Reading a Designed Minibinder Against a DUF190 Domain Protein, One Substitution at a Time

The target is a DUF190 domain-containing protein from Candidatus Bathyarchaeota archaeon.

Target sequence: MPYKIDIYIGSDNKTRKISRDYLEKLKNWASKVFPAGYTLLKGKGFYNGGSEDSIIVTVLSPENFPLKDEIEFLKRALGQEAILLSKSYIELQVI

Starting binder sequence, 91 residues: MTAPEEIRVLARRYFRGEISRDEFADGLADVVARHADAGMKVSAILDAIESEARAAGIEDDDINDAIFLTFNALMEEPYKGFFERQRRKQQ

Here is the predicted structure of the unmutated complex.
């Protein structure tokens, strides 16, 4: 059963930005966890009159698999307090 | 020794400057290969690295780099089964 997997990652806590090094660590992680491919989306979170740059790693997967340990490494490697994981059942067709 | 205990010793040597970054990465690969079938708690591995880094006064960016090197070792082919085995156990 196919899934849409979305992983929401905030800006670097120290710089409040998404630096080249931060992004390269994320991309290297994603390429190893999702060797069949992934998409990066840039976004902003809005709260309390402010905003924060964010990145969403999006994967369309023909199957579900647990990612808890892989995401824990990402969280610690990026110095993040939390990373949000969203999974949705989808209809997926490759043409 | 367990894999987290070996990684703690290896990380201590690395953060003290006794071994290079490449020697640390090679040592991680060796530990992972020898413990591939035993199972390893990810939290114990991460805590071992972070506690040794803090004891040595290592800056956050260098701690994060060491964690990244450890993730790479766990994703190498002999250890690739670790994450797959962990997933099976959680099903």
């Amino acid at each position: 059963m196919p899934y849409k997997i979305d992983i929401y990652i905030g800006s670097d806590n120290k710089t409040r930005k998404i630096s080249r090094d931060y992004l390269e660590k994320l991309k290297n992680w994603a390429s190893k966890v999702f060797p069949a491919g992934y998409t990066l989306l840039k976004g902003k979170g809005f709260y309390n009159g402010g905003s924060e740059d964010s990145i969403i790693v999006t994967v369309l997967s023909p199957e579900n698999f647990p990612l808890k340990d892989e995401i824990e490494f990402l969280k610690r490697a990026l110095g993040q307090e939390a990373i949000l994981l969203s999974k949705s059942y989808i209809e997926l067709q490759v043409i | 020794m367990t894999a987290p205990e070996e990684i703690r010793v290896l990380a201590r040597r690395y953060f003290r400057g006794e071994i290079s970054r490449d020697e640390f990465a090679d040592g991680l690969a060796d530990v992972v290969a020898r413990h591939a079938d035993a199972g390893m708690k990810v939290s114990a591995i991460l805590d071992a690295i972070e506690s040794e880094a803090r004891a040595a006064g290592i800056e956050d960016d260098d701690i994060n780099d060491a964690i990244f090197l450890t993730f790479n070792a766990l994703m190498e082919e002999p250890y690739k089964g670790f994450f797959e085995r962990q997933r099976r156990k959680q099903q």

All structures and binding outcomes below are computed by a model, not measured at the bench.

1. The starting design is the first parent, and the first candidate carries three substitutions: L to Q at position 46, I to L at position 67 and F to V at position 71. In the parent, L46 on helix 3 rests against the target's F73 and R76. On helix 4, I67 touches the target's F73, R76 and A77, while F71 covers W29, K32, V33, E70 and F73. With all three changes in place, binding is predicted to be weaker than the parent's, so the parent stays. The model can't place any of the new side chains reliably. A likely reason is lost greasy surface, since Q is polar and V is much smaller than F, but the three effects can't be separated here.

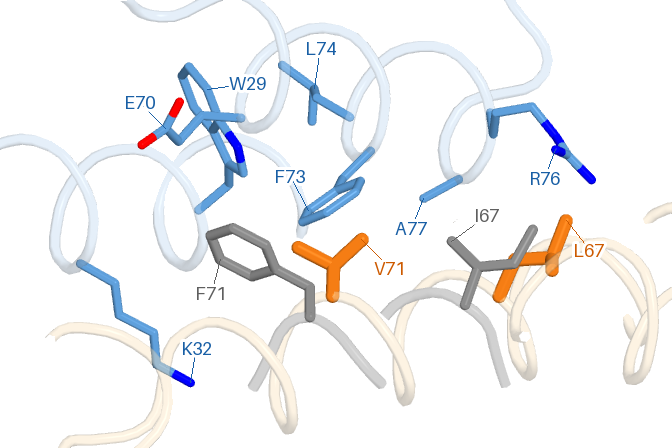
F to V at position 71 and I to L at position 67, with the old side chains in gray, the new ones in orange and target residues, including W29, K32, F73 and R76, in blue. Throughout, dashed lines are the polar contacts of just the one model drawn; the text goes by what most predictions agree on, which may be fewer bonds.

2. This candidate has one substitution, L to N at position 46. The parent's L46 sits on helix 3 against the target's F73 and R76. Swapping in N is predicted to leave the binder a weaker binder of the target, and the starting design remains the parent. The new side chain has no dependable position in the model. N is shorter than L and polar, so it probably makes a poor partner for the ring of F73.

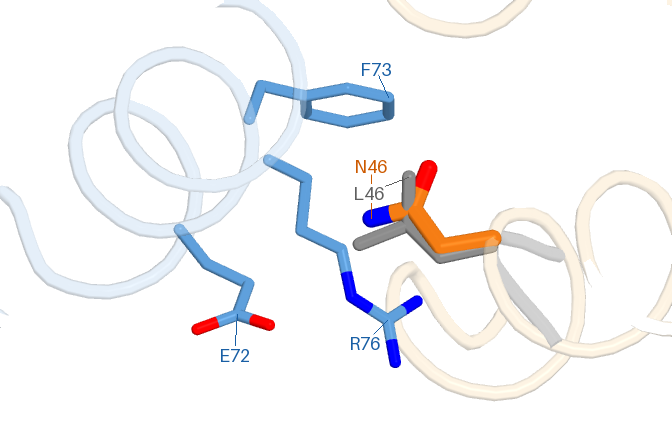
L to N at position 46, near the target's E72, F73 and R76.

3. A single change is made to the binder: E to S at position 59, in the loop before helix 4. E59 has no steady contact with the target. The predicted outcome for binding is a large improvement, and this candidate becomes the parent. S59 doesn't touch the target either. Elsewhere, the binder's D65 now forms a salt bridge with the target's K25, and Q86 reaches D69 with a hydrogen bond and packing, while I67 loses its contact with F73. The substitution removes a negative charge, but the contacts don't show how that would produce so large a gain.

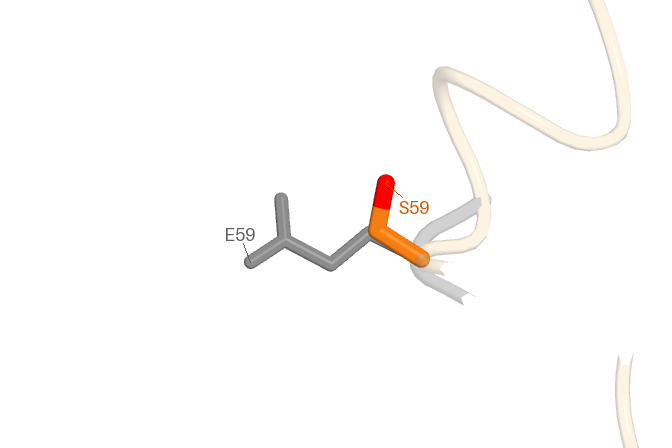
E to S at position 59, with no target residue close enough to be drawn.

4. Three substitutions enter the new parent together: E to M at position 50, D to P at position 60 and F to L at position 68. E50 on helix 3 forms a salt bridge with the target's R76, and D60 on helix 4 forms one with K14. F68, also on helix 4, lies against K25, N28 and A77. The model predicts much weaker binding than the parent's, so the parent is kept. None of the three new residues can be placed with confidence. Two acids that faced basic target residues are gone, which may account for part of the loss, though the trial can't say which change matters most.

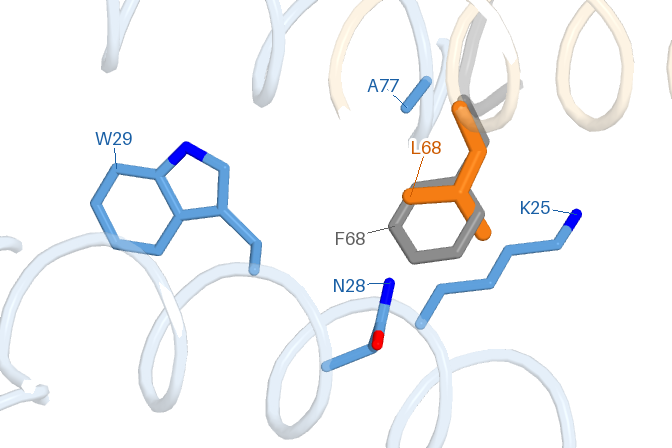
F to L at position 68, near the target's K25, N28, W29 and A77.

5. The next candidate combines V to F at position 42, D to N at position 60 and R to Y at position 87. V42 on helix 3 touches the target's D69, E72 and F73, and D60 pairs with K14. R87 on helix 5 rests on F65 and P66, hydrogen-bonds to the backbone of P66 and forms a salt bridge with E70. Predicted binding regresses sharply, and the parent stands. The new contacts are too uncertain to read. Y can't replace the positive charge that R87 offers E70, a plausible contributor among three changes that were never separated.

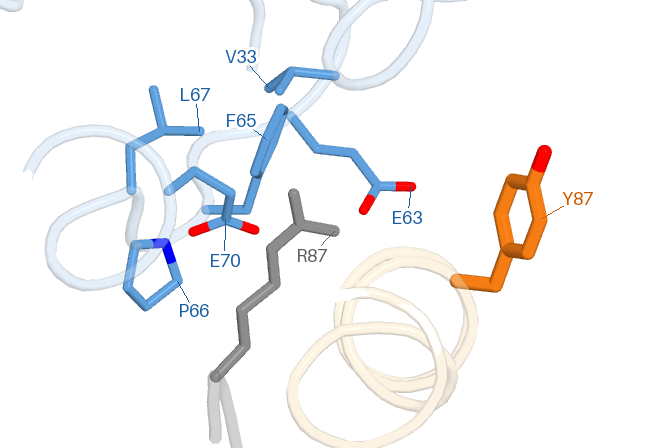
R to Y at position 87, with the variant laid onto the earlier design's pose, near the target's F65, P66 and E70.

6. Two substitutions are introduced: D to N at position 60 and F to Y at position 83. D60 pairs with the target's K14, while F83 on helix 5 packs against D69, E70 and F73. With both in place, binding to the target is predicted to be greatly weakened, and the parent carries on unchanged. Neither new side chain has a trustworthy position. N lacks the negative charge that D offers K14, and this may contribute, but the pair doesn't reveal how much belongs to position 83.

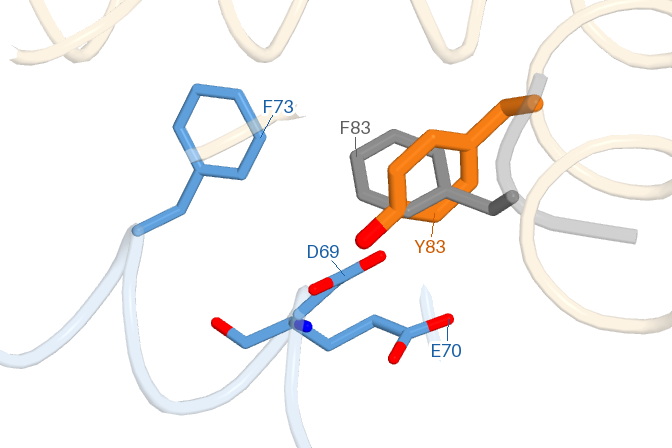
F to Y at position 83, near the target's D69, E70 and F73.

7. This candidate takes F to Y at position 24 on helix 2, K to S at position 41 in a loop, and L to D at position 69 on helix 4. None of the three original residues has a steady contact with the target. Binding is predicted to be stronger than the parent's, and the candidate becomes the new parent. The replacements don't touch the target either. The binder's unchanged S43 gains a hydrogen bond to R76, while Q86 no longer packs on D69. These small shifts don't identify a cause, and credit can't be divided among the three changes.

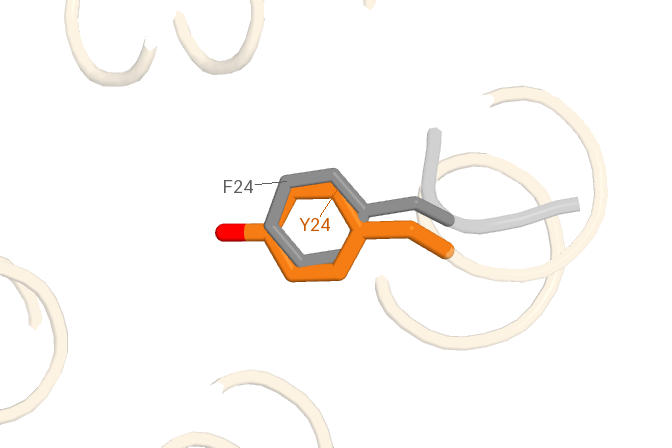
F to Y at position 24, with no target residue close enough to be drawn.

8. Now the substitutions are G to K at position 39, F to Y at position 71 and P to E at position 78. G39 and P78 sit in loops without steady target contacts. F71 lies against the target's W29, K32, V33 and F73. The set is expected to leave the binder a far weaker binder of the target, so the parent is retained. The model is unsure where all three new residues go. Y adds a polar hydroxyl to a side chain surrounded largely by greasy ones, which may hurt, but the loop changes could share the blame.

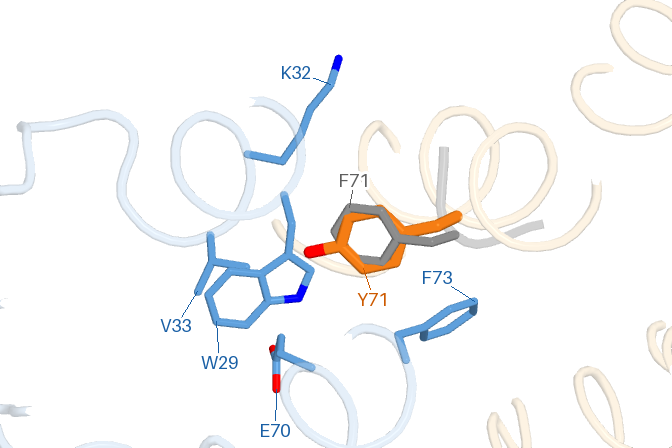
F to Y at position 71, near the target's W29, K32, V33, E70 and F73.

9. Position 71 is now changed alone, F to V. The parent's F71 covers the target's W29, K32, V33 and F73. The predicted outcome is a steep decline, and the parent stays in place. V71 keeps only F73. The backbones of the binder's D60 and D61 gain hydrogen bonds to K14, but S43 loses its hydrogen bond to R76, I67 its contact with A77 and T70 its contact with F73. V is smaller than F and has no aromatic ring, so it probably can't cover the same surface.

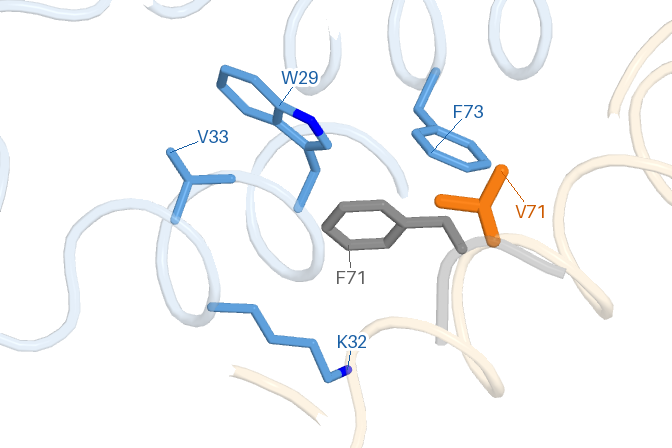
F to V at position 71, near the target's W29, K32, V33 and F73.

10. The single substitution here is E to S at position 76, in the loop after helix 4. E76 makes no steady contact with the target. When S is introduced, binding is predicted to weaken, and the parent is kept. S76 also makes no steady contact. Three contacts elsewhere disappear: V42 with the target's E72, S43 with R76, and Q86 with D69. Losing a negative charge near K32 might matter, but no direct contact demonstrates it.

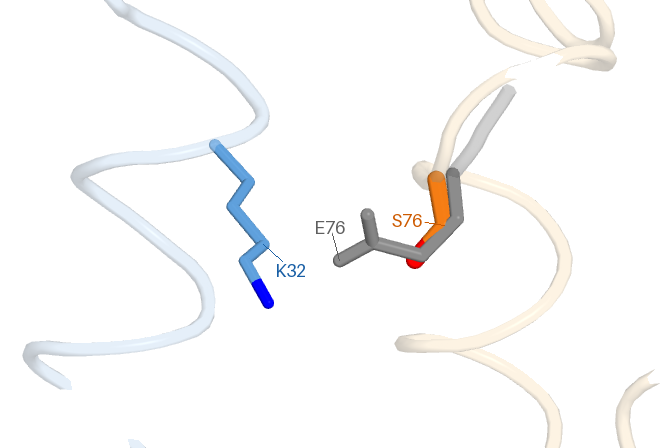
E to S at position 76, near the target's K32.

11. This candidate changes E to L at position 50. In the parent, E50 on helix 3 forms a salt bridge with the target's R76. The variant is predicted to be a marked regression, and the parent holds. L50 only grazes R76. I67 regains contact with F73, while Q86 loses its hydrogen bond to D69. The simplest inference is charge: L is greasy and neutral, so it can't pair with R76 as E does.

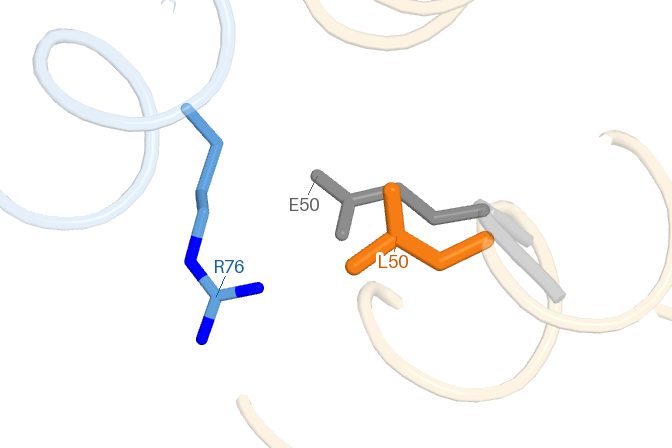
E to L at position 50, near the target's R76.

12. Two helix 4 residues change together: I to M at position 67 and M to N at position 75. I67 touches the target's R76 and A77, and M75 lies along K32. Predicted binding is far weaker than the parent's, so neither change is carried forward. M67 keeps both of its contacts, but N75 hardly reaches K32. V42 also loses E72, S43 loses R76 and Q86 loses D69. N is shorter than M, which may explain the weakened contact at K32, though not necessarily the whole decline.

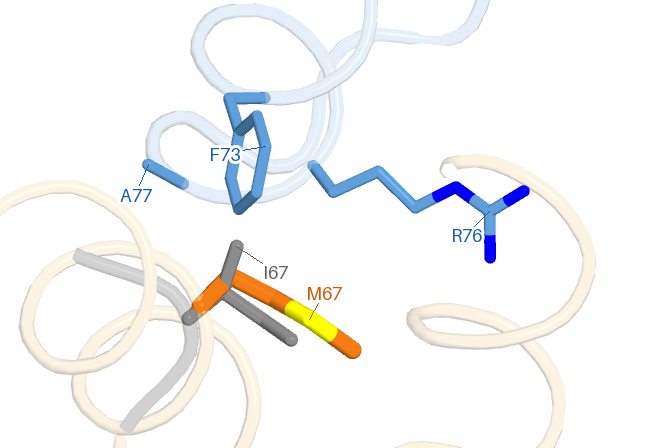
I to M at position 67, near the target's F73, R76 and A77.

13. The substitutions are D to E at position 26 on helix 2 and E to P at position 77 in the loop after helix 4. Neither original residue steadily touches the target. Together they are predicted to make the binder a much stronger one, and this candidate becomes the parent. E26 and P77 make no steady contacts themselves. E50 now packs on R76 and I67 on F73, while V42 loses E72 and Q86 its hydrogen bond to D69. The contacts don't settle why the gain is so large, or which change brings it.

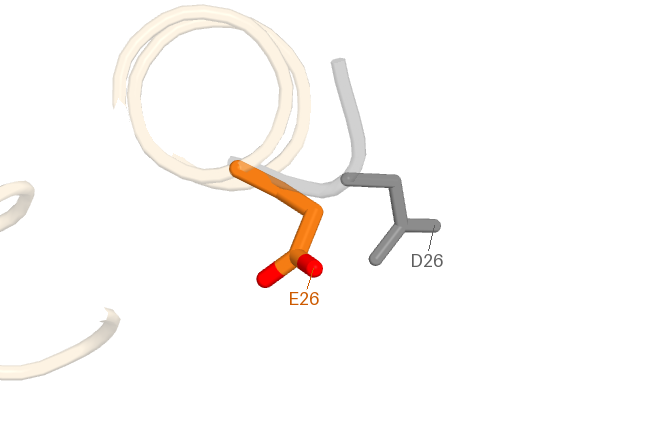
D to E at position 26, with the old binder laid onto the new pose and no target residue close enough to be drawn.

14. Three changes follow: T to F at position 70, N to Q at position 72 and Q to W at position 91. T70 on helix 4 rests on the target's F73, and N72 hydrogen-bonds to N28 and K32. Q91, at the chain's end, just grazes P66. For this candidate the predicted outcome is a decline, and the parent remains. F70 still meets F73, and W91 gains contact with the target's N64, F65 and P66, but Q72 only brushes N28. V42 regains E72 and Q86 regains D69, while S43 loses its hydrogen bond to R76 and E50 its packing there. The weakened polar contacts of position 72 may offset the new aromatic surface.

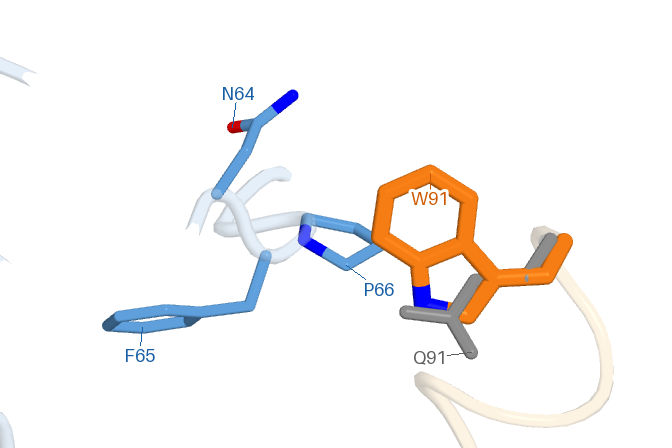
Q to W at position 91, near the target's N64, F65 and P66.

15. The set here is Y to F at position 24, S to A at position 43 and D to S at position 60. Y24 has no steady target contact, S43 hydrogen-bonds to the target's R76, and D60 scarcely meets K14. Binding is predicted to be about on par with the parent's, so the parent is kept. F24 still touches nothing, A43 rests against E72 and S60 hydrogen-bonds to K14. One polar contact is lost and another gained, which may be why the total hardly moves.

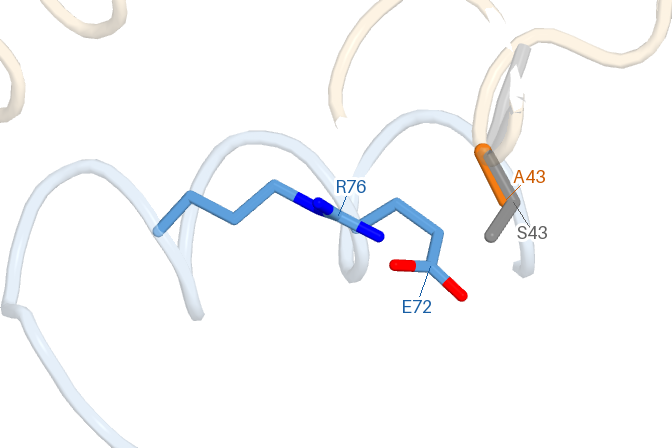
S to A at position 43, near the target's E72 and R76.

16. One substitution is made, D to S at position 61. D61 on helix 4 forms a salt bridge with the target's K14. The swap is expected to leave an equally good binder, and the parent isn't replaced. S61 has little contact with K14. S carries no charge, so the salt bridge is gone, and its loss at no clear predicted cost suggests that it contributes little.

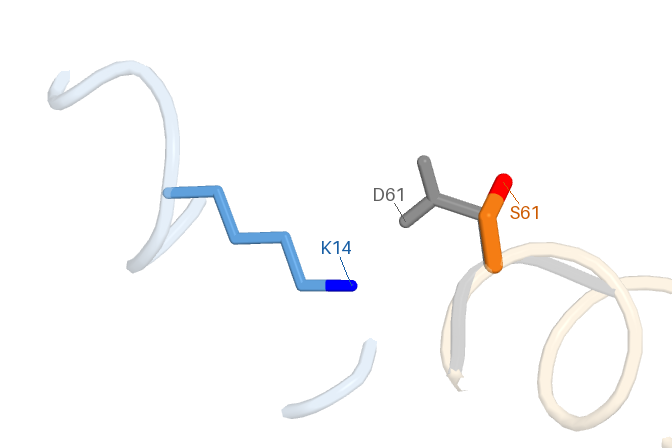
D to S at position 61, near the target's K14.

17. Position 75 on helix 4 changes from M to Q. M75 lies along the target's K32. The model predicts essentially unchanged binding, and the parent continues. Q75 still packs on K32, although N72 loses its hydrogen bond to K32 and E76 its salt bridge there. Q is close to M in length, which probably lets it keep the contact.

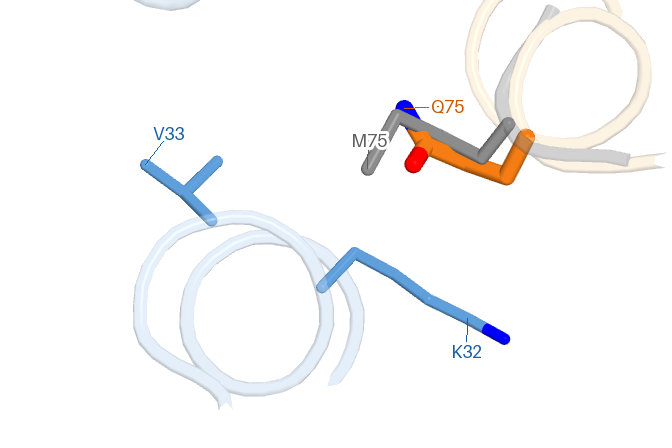
M to Q at position 75, near the target's K32 and V33.

18. Two substitutions arrive together: I to Y at position 67 and N to L at position 72. I67 touches the target's F73, R76 and A77, while N72 hydrogen-bonds to N28 and K32. Compared with the parent, no real change in binding is predicted, and the parent is retained. Y67 keeps R76 and A77, and L72 packs on K32. V42 loses F73, and E50 loses both its packing and its salt bridge with R76. The contacts don't explain how the candidate absorbs these losses.

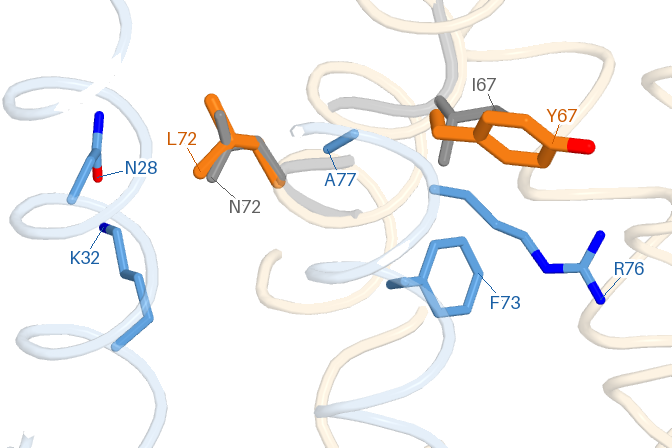
I to Y at position 67 and N to L at position 72, near the target's N28, K32, F73, R76 and A77.

19. This candidate changes F to Y at position 68. F68 on helix 4 rests on the target's K25, N28 and A77. Its predicted binding is about equal to the parent's, so the parent stays. Y68 keeps all three contacts and adds a hydrogen bond to N28, while E76 loses its salt bridge with K32. Y retains the aromatic ring of F, which likely explains why the packing survives.

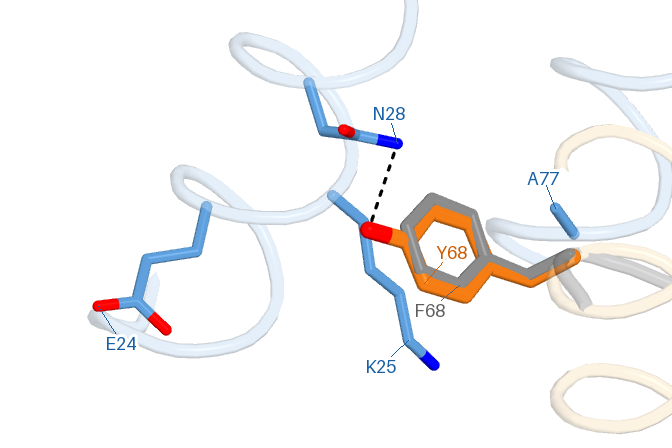
F to Y at position 68, near the target's E24, K25, N28 and A77.

The best design overall is the candidate from paragraph 13, predicted to bind far better than the starting design. It combines the substitutions at positions 24, 26, 41, 59, 69 and 77.

Final binder sequence: MTAPEEIRVLARRYFRGEISRDEYAEGLADVVARHADAGMSVSAILDAIESEARAAGISDDDINDAIFDTFNALMEPPYKGFFERQRRKQQ

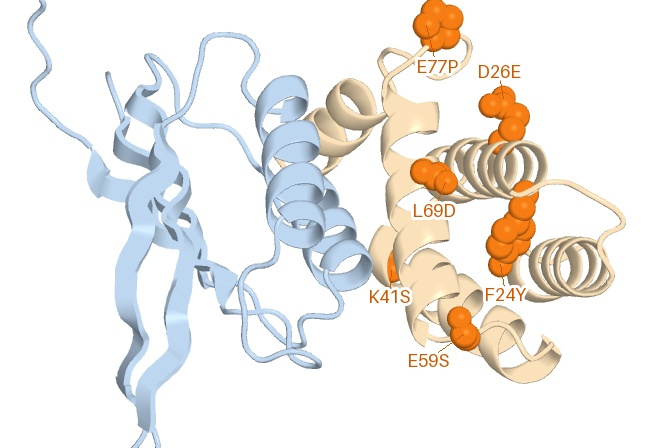
The whole final complex, with the target in pale blue, the binder in pale orange and the side chains that differ from the start as orange spheres.

What does this target want from a binder? The predictions favor a greasy helical face set against the target's F73, with charged residues around it. F71 is the clearest anchor: V alone costs a great deal, and Y fares badly in a combination. L46 should stay greasy, since N alone weakens predicted binding and Q appears in a losing set. At position 50, an acid facing R76 is favored over L, although one later candidate loses that salt bridge without a clear penalty.

Other positions are more forgiving. Position 68 accepts Y as well as F, and position 75 accepts Q, which still reaches K32. Position 67 tolerates Y when position 72 becomes L. The polar and charged contacts with K14 from positions 60 and 61 look expendable, at least when S replaces D. F83 and R87 make broad contacts worth keeping, but their replacements were tried only alongside other changes, so their individual value is unproven.

The predicted gains all come from substitutions at positions with no steady contact with the target. The predictions therefore favor keeping the central contacts and looking for improvements outside them, while avoiding small or polar replacements at F71 and L46, and the loss of negative charge at E76, where S alone weakens predicted binding.